Side-chain substitutions in a minibinder designed against a PadR-family protein

The target was a transcription regulator PadR N-terminal domain-containing protein from unclassified Candidatus Micrarchaeota, and the sequence used may represent a single domain. The site lay near its C-terminus, where a largely helical surface presented hydrophobic side chains beside lysines and an arginine.

Target sequence: MVNSVAAKKGCCPKKHGAKFLSLFLIWRLARSPMHAYALMGEIRELAISPCKPSTIYVILDALEKRGLIRGRLRMHGKRARKTYATTSEGKALFKKIKKDKIKGLIREFIGALL

Starting sequence of the 94-residue minibinder: SVEDLSPEEKRAKRKELIKRIKKDAKVLKELLKEKVKEGDLDESDVNELAELFAEKALLALKKYAVSKEDVKEAKKLAKKVKRRLKRVVKEVEQ

In silico complex, binder last:
């Protein structure tokens, strides 16, 4: 399971919200580093989830605690911002989950054929 | 429903199923090739899925077997299809 610590019920969509958000963040932060506020904007713009900011921070903290993403302080003008990027461990986990989903779909296809 | 079929009906269904298995194996082979080319599946994944397809094909053919010879033929076909599917990785690398 990508994110069991984010399974609590809240503002996130019911069935797949926390898992989907965790996967999205790992994938997105592997493409380029980003701070939490900008991630919030992208999540809203893509209509992925109407989650509260606190939910996103909880998920980011959980992912960082597991070593799947890493936050680093970077200067933006005179203020420090915590910018997140996916670690090599996070990238490997995402690839494994993608592989497992592809295999699952092919298993379903095999079942439907016969 | 299979238990209600005559031996002749079973033979007809089995012939149709053999054609279906061969066709489906070709479809599955192309799908596996694509996912290997894309780097999404490796040799171990292909082997696992080939085993699954062969197992399901064998079970399906056994349902319509009317003789020991039918079961033997089913095992031979399942094994042949499995081997062909497992070669996908080498074929992609060529």
């Amino acid at each position: 399971m990508v994110n069991s610590v984010a399974a609590k019920k809240g503002c996130c969509p019911k069935k797949h919200g926390a898992k989907f958000l965790s996967l999205f963040l790992i994938w997105r932060l592997a493409r380029s580093p980003m701070h939490a506020y900008a991630l919030m904007g992208e999540i809203r713009e893509l209509a992925i989830s109407p989650c509260k900011p606190s939910t996103i921070y909880v998920i980011l903290d959980a992912l960082e605690k597991r070593g799947l993403i890493r936050g680093r302080l970077r200067m933006h003008g005179k203020r420090a911002r915590k910018t997140y990027a996916t670690t090599s461990e996070g990238k490997a986990l995402f690839k494994k989950i993608k592989k497992d989903k592809i295999k699952g779909l092919i298993r379903e296809f095999i079942g439907a054929l016969l | 429903s299979v238990e209600d079929l005559s031996p002749e009906e079973k033979r007809a269904k089995r012939k149709e199923l053999i054609k279906r298995i061969k066709k489906d194996a070709k479809v599955l082979k192309e799908l596996l090739k694509e996912k290997v080319k894309e780097g999404d599946l490796d040799e171990s994944d292909v082997n696992e899925l080939a085993e699954l397809f062969a197992e399901k094909a064998l079970l399906a053919l056994k349902k319509y077997a009317v003789s020991k010879e039918d079961v033997k033929e089913a095992k031979k076909l399942a094994k042949k299809v499995k081997r062909r599917l497992k070669r996908v990785v080498k074929e992609v690398e060529q």

All structures and binding outcomes described here were produced by a model, and none was measured.

In the starting design, binder V27, L28 and L31 on helix 1 and L49, L52 and F53 on helix 2 covered a hydrophobic patch formed by target I106, F109, I110 and L114. Binder D40 and D42 in the connecting loop, with D45 and E48 on helix 2, formed salt bridges to a basic strip comprising target K98, K99, K103 and R107. Each trial made substitutions in the best binder so far, called the parent, and was compared with it.

Trial 1 made I21->M and K22->N on helix 1. I21 had only grazed target L114, and K22 had no lasting target contact. The pair was predicted to be advantageous and was carried forward. M21 rested against target L114, N22 stayed free, and binder D24 and K56 gained hydrogen bonds to the target backbone. Methionine's longer reach may have helped, although neither substitution was tested alone.

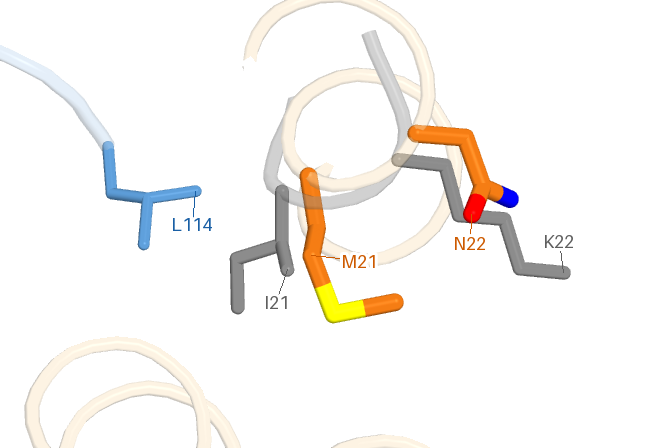
I21->M and K22->N are shown with target L114, with old side chains in gray, new ones in orange and the target in blue. The close-ups each come from a single predicted structure, whose polar contacts are dashed; the description keeps to bonds found in a majority of the models.

Trial 2 combined K35->M on helix 1 with D40->Y in the loop. Both old residues touched target I102, and D40 paired with target K98. The combination was predicted to be damaging. M35 added contact with target W27 and Y40 reached target F94, but these gains perhaps failed to repay the lost salt bridge.

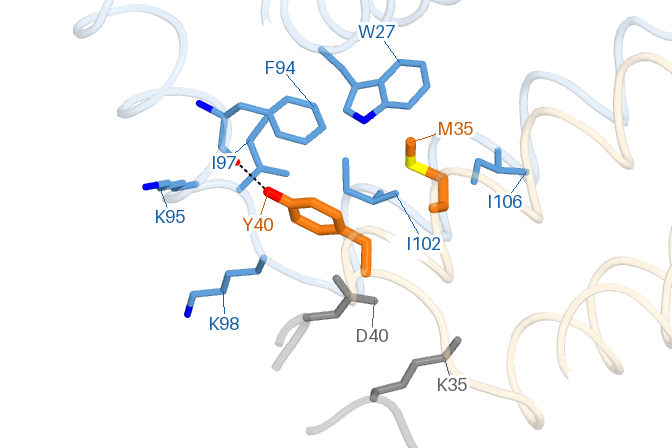
K35->M and D40->Y are shown with target residues including W27, F94, K98 and I102.

In trial 3, L28->M replaced a leucine lying against target I110, and E48->Y replaced the partner of target K103 and R107. Together they were predicted to be damaging. M28 spread onto target I106 and F109, while Y48 touched target K103 without a charge to match it. Loss of the salt bridges was a plausible cause, but methionine may have contributed.

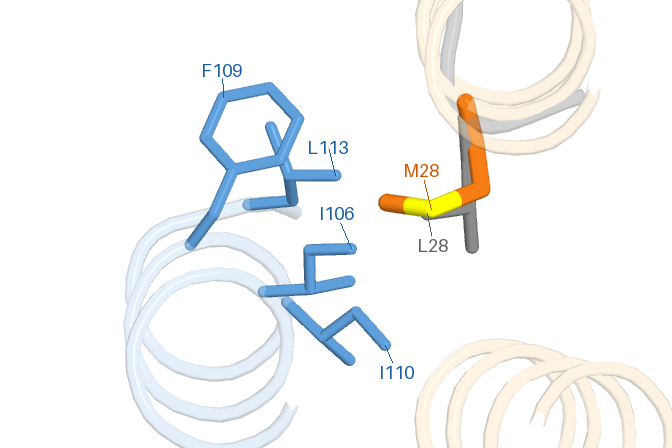
L28->M is shown with target I106, F109, I110 and L113.

Trial 4 made D42->E, at the salt bridge to target K99, and F53->Y, at a ring touching target I110, L113 and L114. The result was predicted to be damaging. Both new residues kept those partners, so their own contacts did not explain the outcome. Elsewhere, binder D40 lost its salt bridge to target K98.

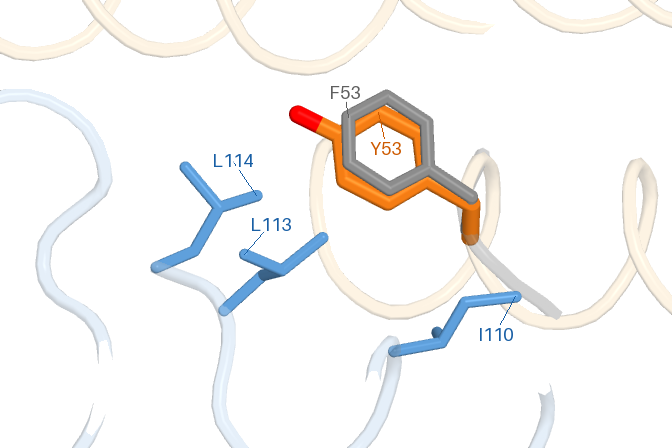
F53->Y is shown with target I110, L113 and L114, with the old binder overlaid on the new pose.

Trial 5 tested L28->N alone, at the leucine contacting target I110. This substitution was predicted to be strongly damaging. N28 only brushed target I106 and L113, and binder L31 lost contact with target F109. A polar amide probably could not replace leucine against this hydrophobic surface.

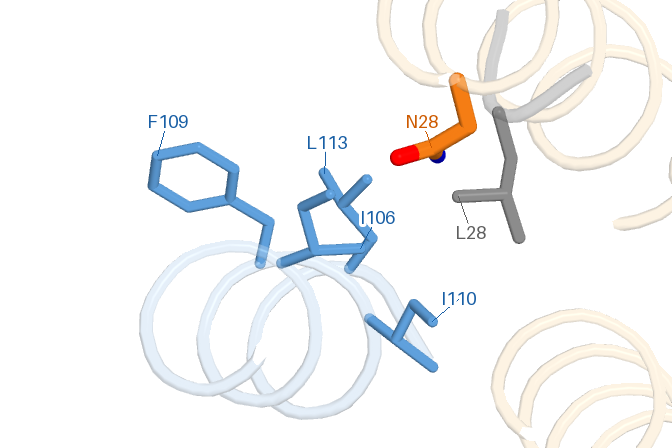
L28->N is shown with target I106, F109, I110 and L113.

Trial 6 paired L32->T on helix 1, beside target I106, with F53->L, where the ring spanned target I110, L113 and L114. These substitutions were predicted to be damaging. T32 scarcely reached target I106, L53 retained only target I110, and binder K56 lost its hydrogen bonds to the target backbone. Either smaller side chain may have left the interface underfilled.

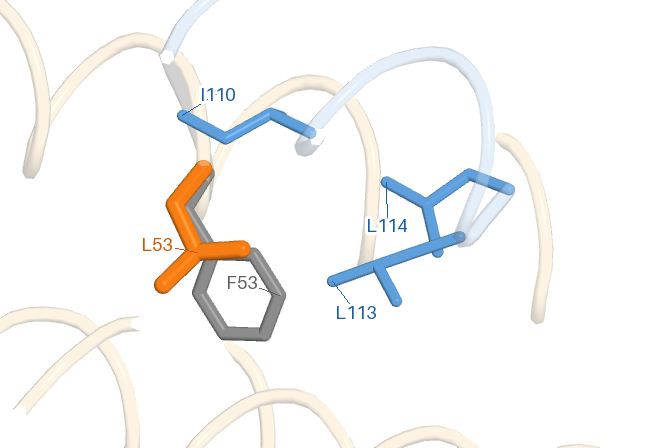
F53->L is shown with target I110, L113 and L114.

In trial 7, L31->F enlarged a residue seated against target I106 and F109. It was predicted to be strongly damaging. The ring touched target F20, L23, W27, F94, I102 and I106, but the binder shifted, and its V27 and D40 lost target F109 and I102, respectively. The extra bulk apparently gained local contacts at the expense of the overall fit.

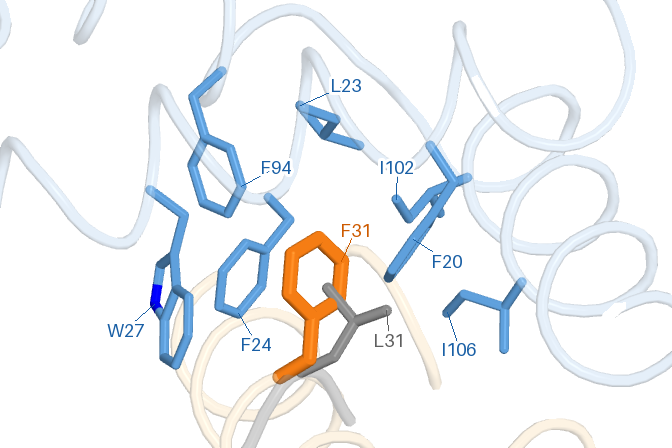
L31->F is shown with target residues including W27, F94 and I106, with the old binder overlaid on the new pose.

Trial 8 joined D40->Y with L52->K. D40 had engaged target K98 and I102, while L52 lay against target R107 and I110. The pair was predicted to be damaging. Both positions kept their neighbors, but a hydrogen bond replaced the salt bridge to target K98. Removing an acid and adding a base probably suited this positively charged region poorly.

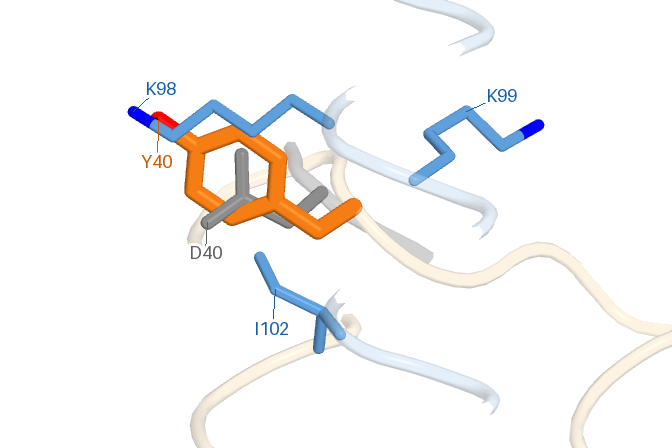
D40->Y is shown with target K98, K99 and I102.

Trial 9 combined L31->F, beside target I106 and F109, with F53->Y, beside target I110, L113 and L114. The effect was predicted to be strongly damaging. F31 made the same contacts as in trial 7, and Y53 lacked contact with target L114. Given its effect alone, L31->F was the likelier cause.

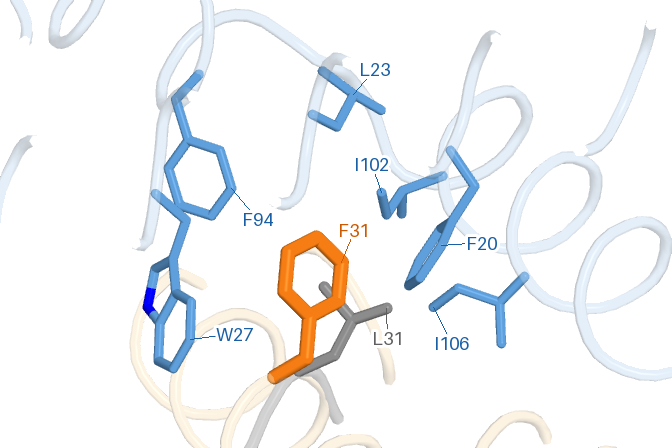
L31->F is shown with target residues including F20, W27 and I106, with the old binder overlaid on the new pose.

Trial 10 made D24->Q on helix 1, where aspartate touched target L113 and hydrogen-bonded to the backbone of target L114. The substitution was predicted to be advantageous, and this design became the parent. Q24 hydrogen-bonded to the backbone of target L46 while lying against target L113 and L114. Binder K23 gained a salt bridge to target E45, and binder V27 reached target W27 and L46. A neutral hydrogen-bond donor apparently helped helix 1 engage this additional part of the target.

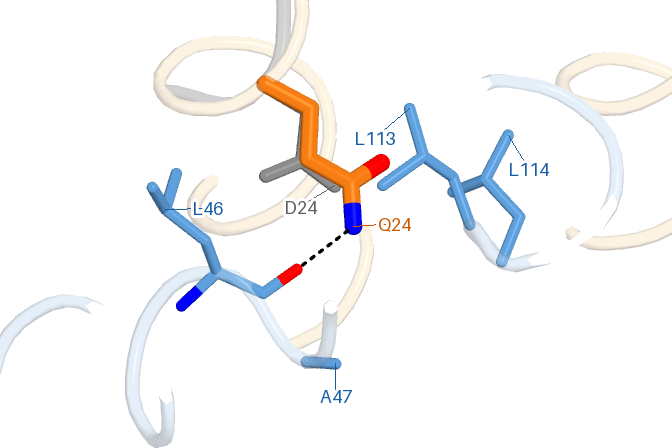
D24->Q is shown with target L46, A47, L113 and L114, with the old binder overlaid on the new pose.

Trial 11 introduced L28->F and, in the loop, L41->V. L28 now touched target F109 and I110, and L41 touched target I102 and K103. The combination was predicted to be strongly damaging. F28 traded target I110 for I106, and V41 retained only a glancing contact with target I102. Both remained hydrophobic, suggesting that size and shape mattered at one or both positions.

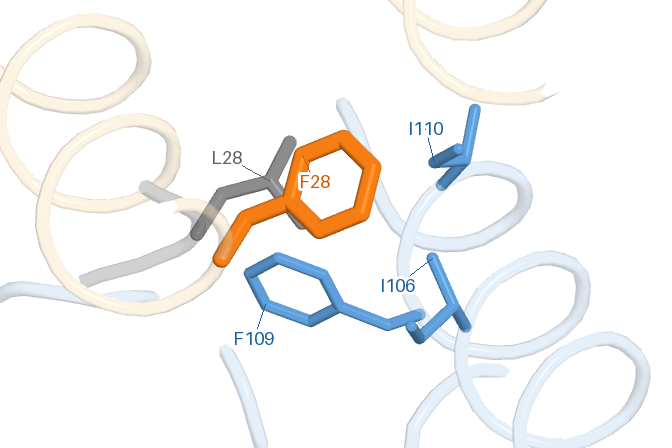
L28->F is shown with target I106, F109 and I110.

In trial 12, L28->S and L31->Q replaced leucines that together covered target W27, F94, I106, F109 and I110. They were predicted to be strongly damaging. Both new residues made only marginal contact, and binder Q24 lost its hydrogen bond to target L46. The polar side chains probably left the hydrophobic center poorly covered.

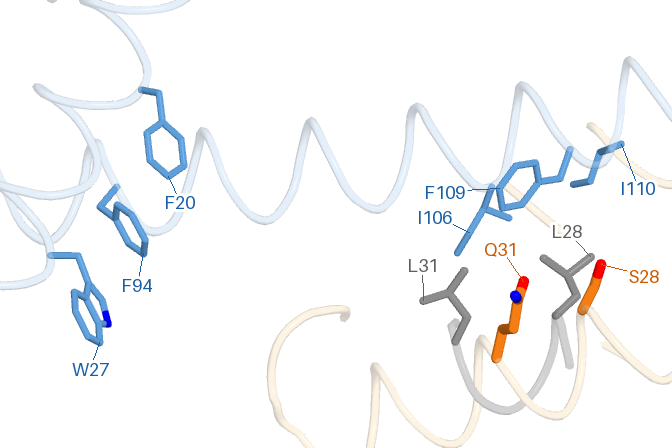
L28->S and L31->Q are shown with target residues including W27, I106, F109 and I110.

Trial 13 made F53->Y and A57->Q on helix 2. F53 touched target I110, L113 and L114, while A57 just reached target L114. The pair was predicted to be advantageous and was carried forward. Y53 kept target I110 and L113, Q57 had no persistent target contact, and binder Q24 exchanged packing against target L114 for a hydrogen bond to its backbone. The contacts did not readily explain the gain. F53->Y had also appeared in unfavorable pairs, and neither substitution could be credited alone.

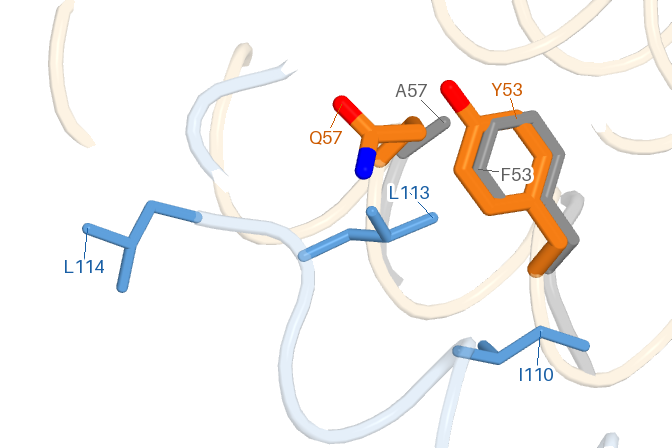
F53->Y and A57->Q are shown with target I110, L113 and L114.

In trial 14, L52->A shortened a side chain resting on target R107 and I110. It was predicted to be tolerated, with essentially no change, and the parent was retained. A52 only skimmed target I110, suggesting that the leucine's contacts had contributed little.

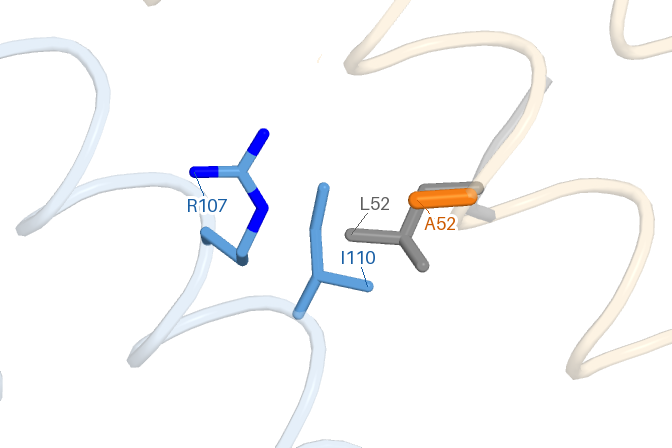
L52->A is shown with target R107 and I110.

Trial 15 combined L31->I, beside target W27, F94 and I106, with D40->W, at the salt bridge to target K98. This pairing was predicted to be damaging. I31 lost target F94, while W40 lay against target K98 and hydrogen-bonded to the backbone of target K95. Either the altered branching or the missing charge could have been responsible.

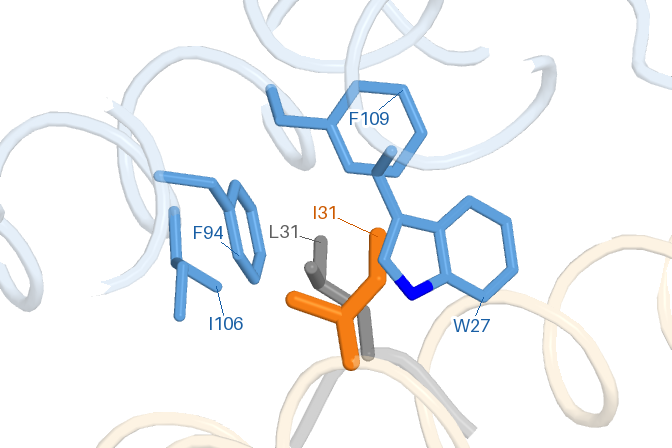
L31->I is shown with target W27, F94, I106 and F109.

Trial 16 tested L49->M alone, at a leucine nestled among target K103, I106, R107 and I110. The exchange was predicted to be strongly damaging. M49 kept only target I106 and R107, and binder L28 and L32 lost target I110 and I106, respectively. Leucine's branched shape probably filled this hollow in a way that also supported helix 1.

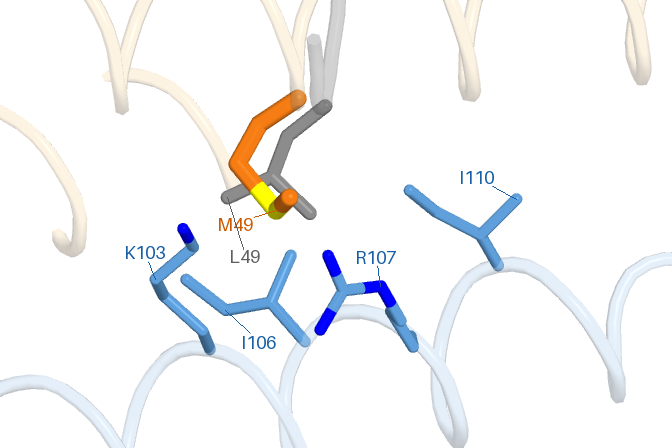
L49->M is shown with target K103, I106, R107 and I110.

Trial 17 made E16->R and K35->N on helix 1. E16 had no regular target partner, whereas K35 touched target F94 and I102 and hydrogen-bonded to the backbones of target F94 and I97. The substitutions were predicted to be strongly damaging. R16 remained unengaged, and N35 kept target I102 but exchanged the backbone bonds for a hydrogen bond to target K98. Asparagine was probably too short to replace lysine, although an effect of R16 could not be excluded.

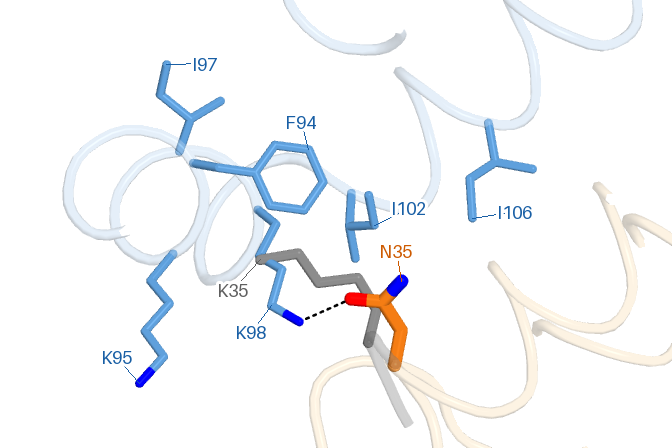
K35->N is shown with target residues including F94, I97, K98 and I102.

Trial 18 paired E34->K on helix 1 with L49->Q. E34 hydrogen-bonded to target W27 and touched target F94, while L49 sat among target K103, I106, R107 and I110. The pair was predicted to be strongly damaging. The binder could not be placed reliably, so no new contacts could be assigned. A polar group in the leucine's hollow was a plausible cause, as was the charge reversal.

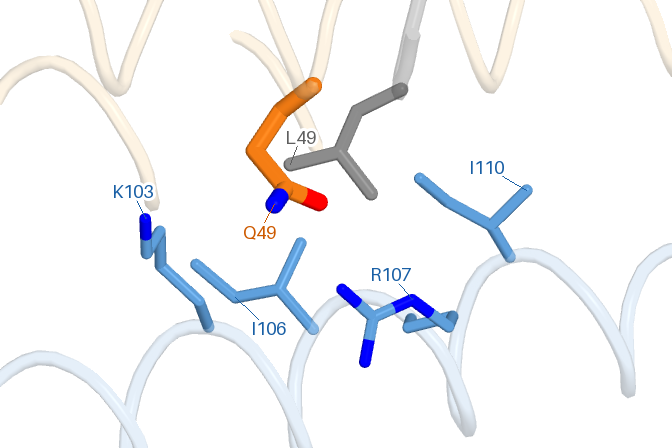
L49->Q is shown with target K103, I106, R107 and I110.

Trial 19 made Q24->S and, on helix 3, K68->D. Q24 hydrogen-bonded to the backbones of target L46 and L114 and touched target L113, while K68 had no consistent target contact. The pair was predicted to be tolerated, with no clear difference, and the parent was kept. S24 hydrogen-bonded to the backbone of target A47 and touched target F109, while D68 remained free. Serine may have served as an alternative neutral donor.

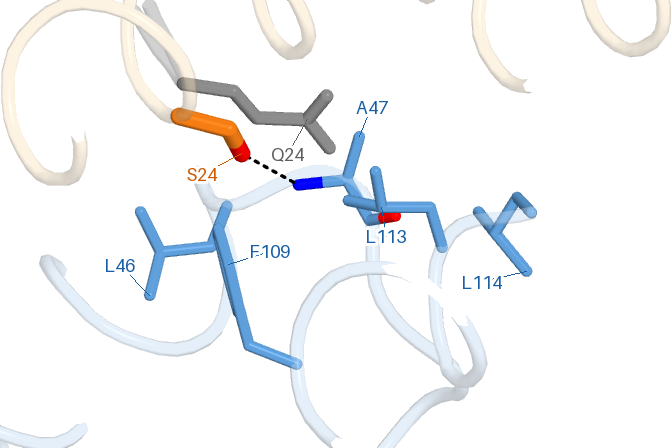
Q24->S is shown with target L46, A47, F109, L113 and L114.

The best design came from trial 13 and carried I21->M, K22->N, D24->Q, F53->Y and A57->Q. Together these were predicted to be strongly advantageous relative to the start, and the interface was modelled with confidence.

Final sequence: SVEDLSPEEKRAKRKELIKRMNKQAKVLKELLKEKVKEGDLDESDVNELAELYAEKQLLALKKYAVSKEDVKEAKKLAKKVKRRLKRVVKEVEQ

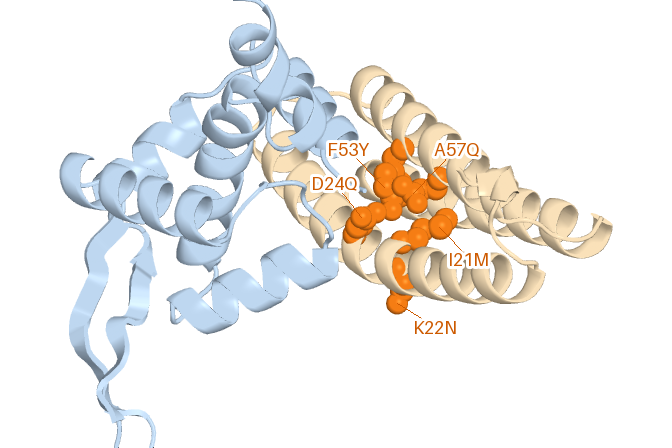
The whole final complex is shown with the target in pale blue, the binder in pale orange and side chains that differ from the start as orange spheres.

Overall, the predictions favored leucines at binder positions 28, 31 and 49, fitted closely around target I106 and I110. A polar residue at 28, an aromatic ring at 31 and even methionine at 49 were each predicted to be strongly damaging on their own. Position 24 favored a neutral hydrogen-bond donor able to reach the target backbone at L46 or A47, whereas position 52 tolerated alanine.

On the weaker evidence of paired substitutions, the predictions also favored binder M21 near target L114, K35 reaching the target backbone, leucines at 32 and 41, and an aromatic ring at 53, with tyrosine favored when accompanied by Q57. Acids at binder positions 40 and 48 appeared to suit the target's basic strip. The changes to avoid were polar or reshaped replacements for the central leucines and aromatic replacements for those acids, even when they created new contacts.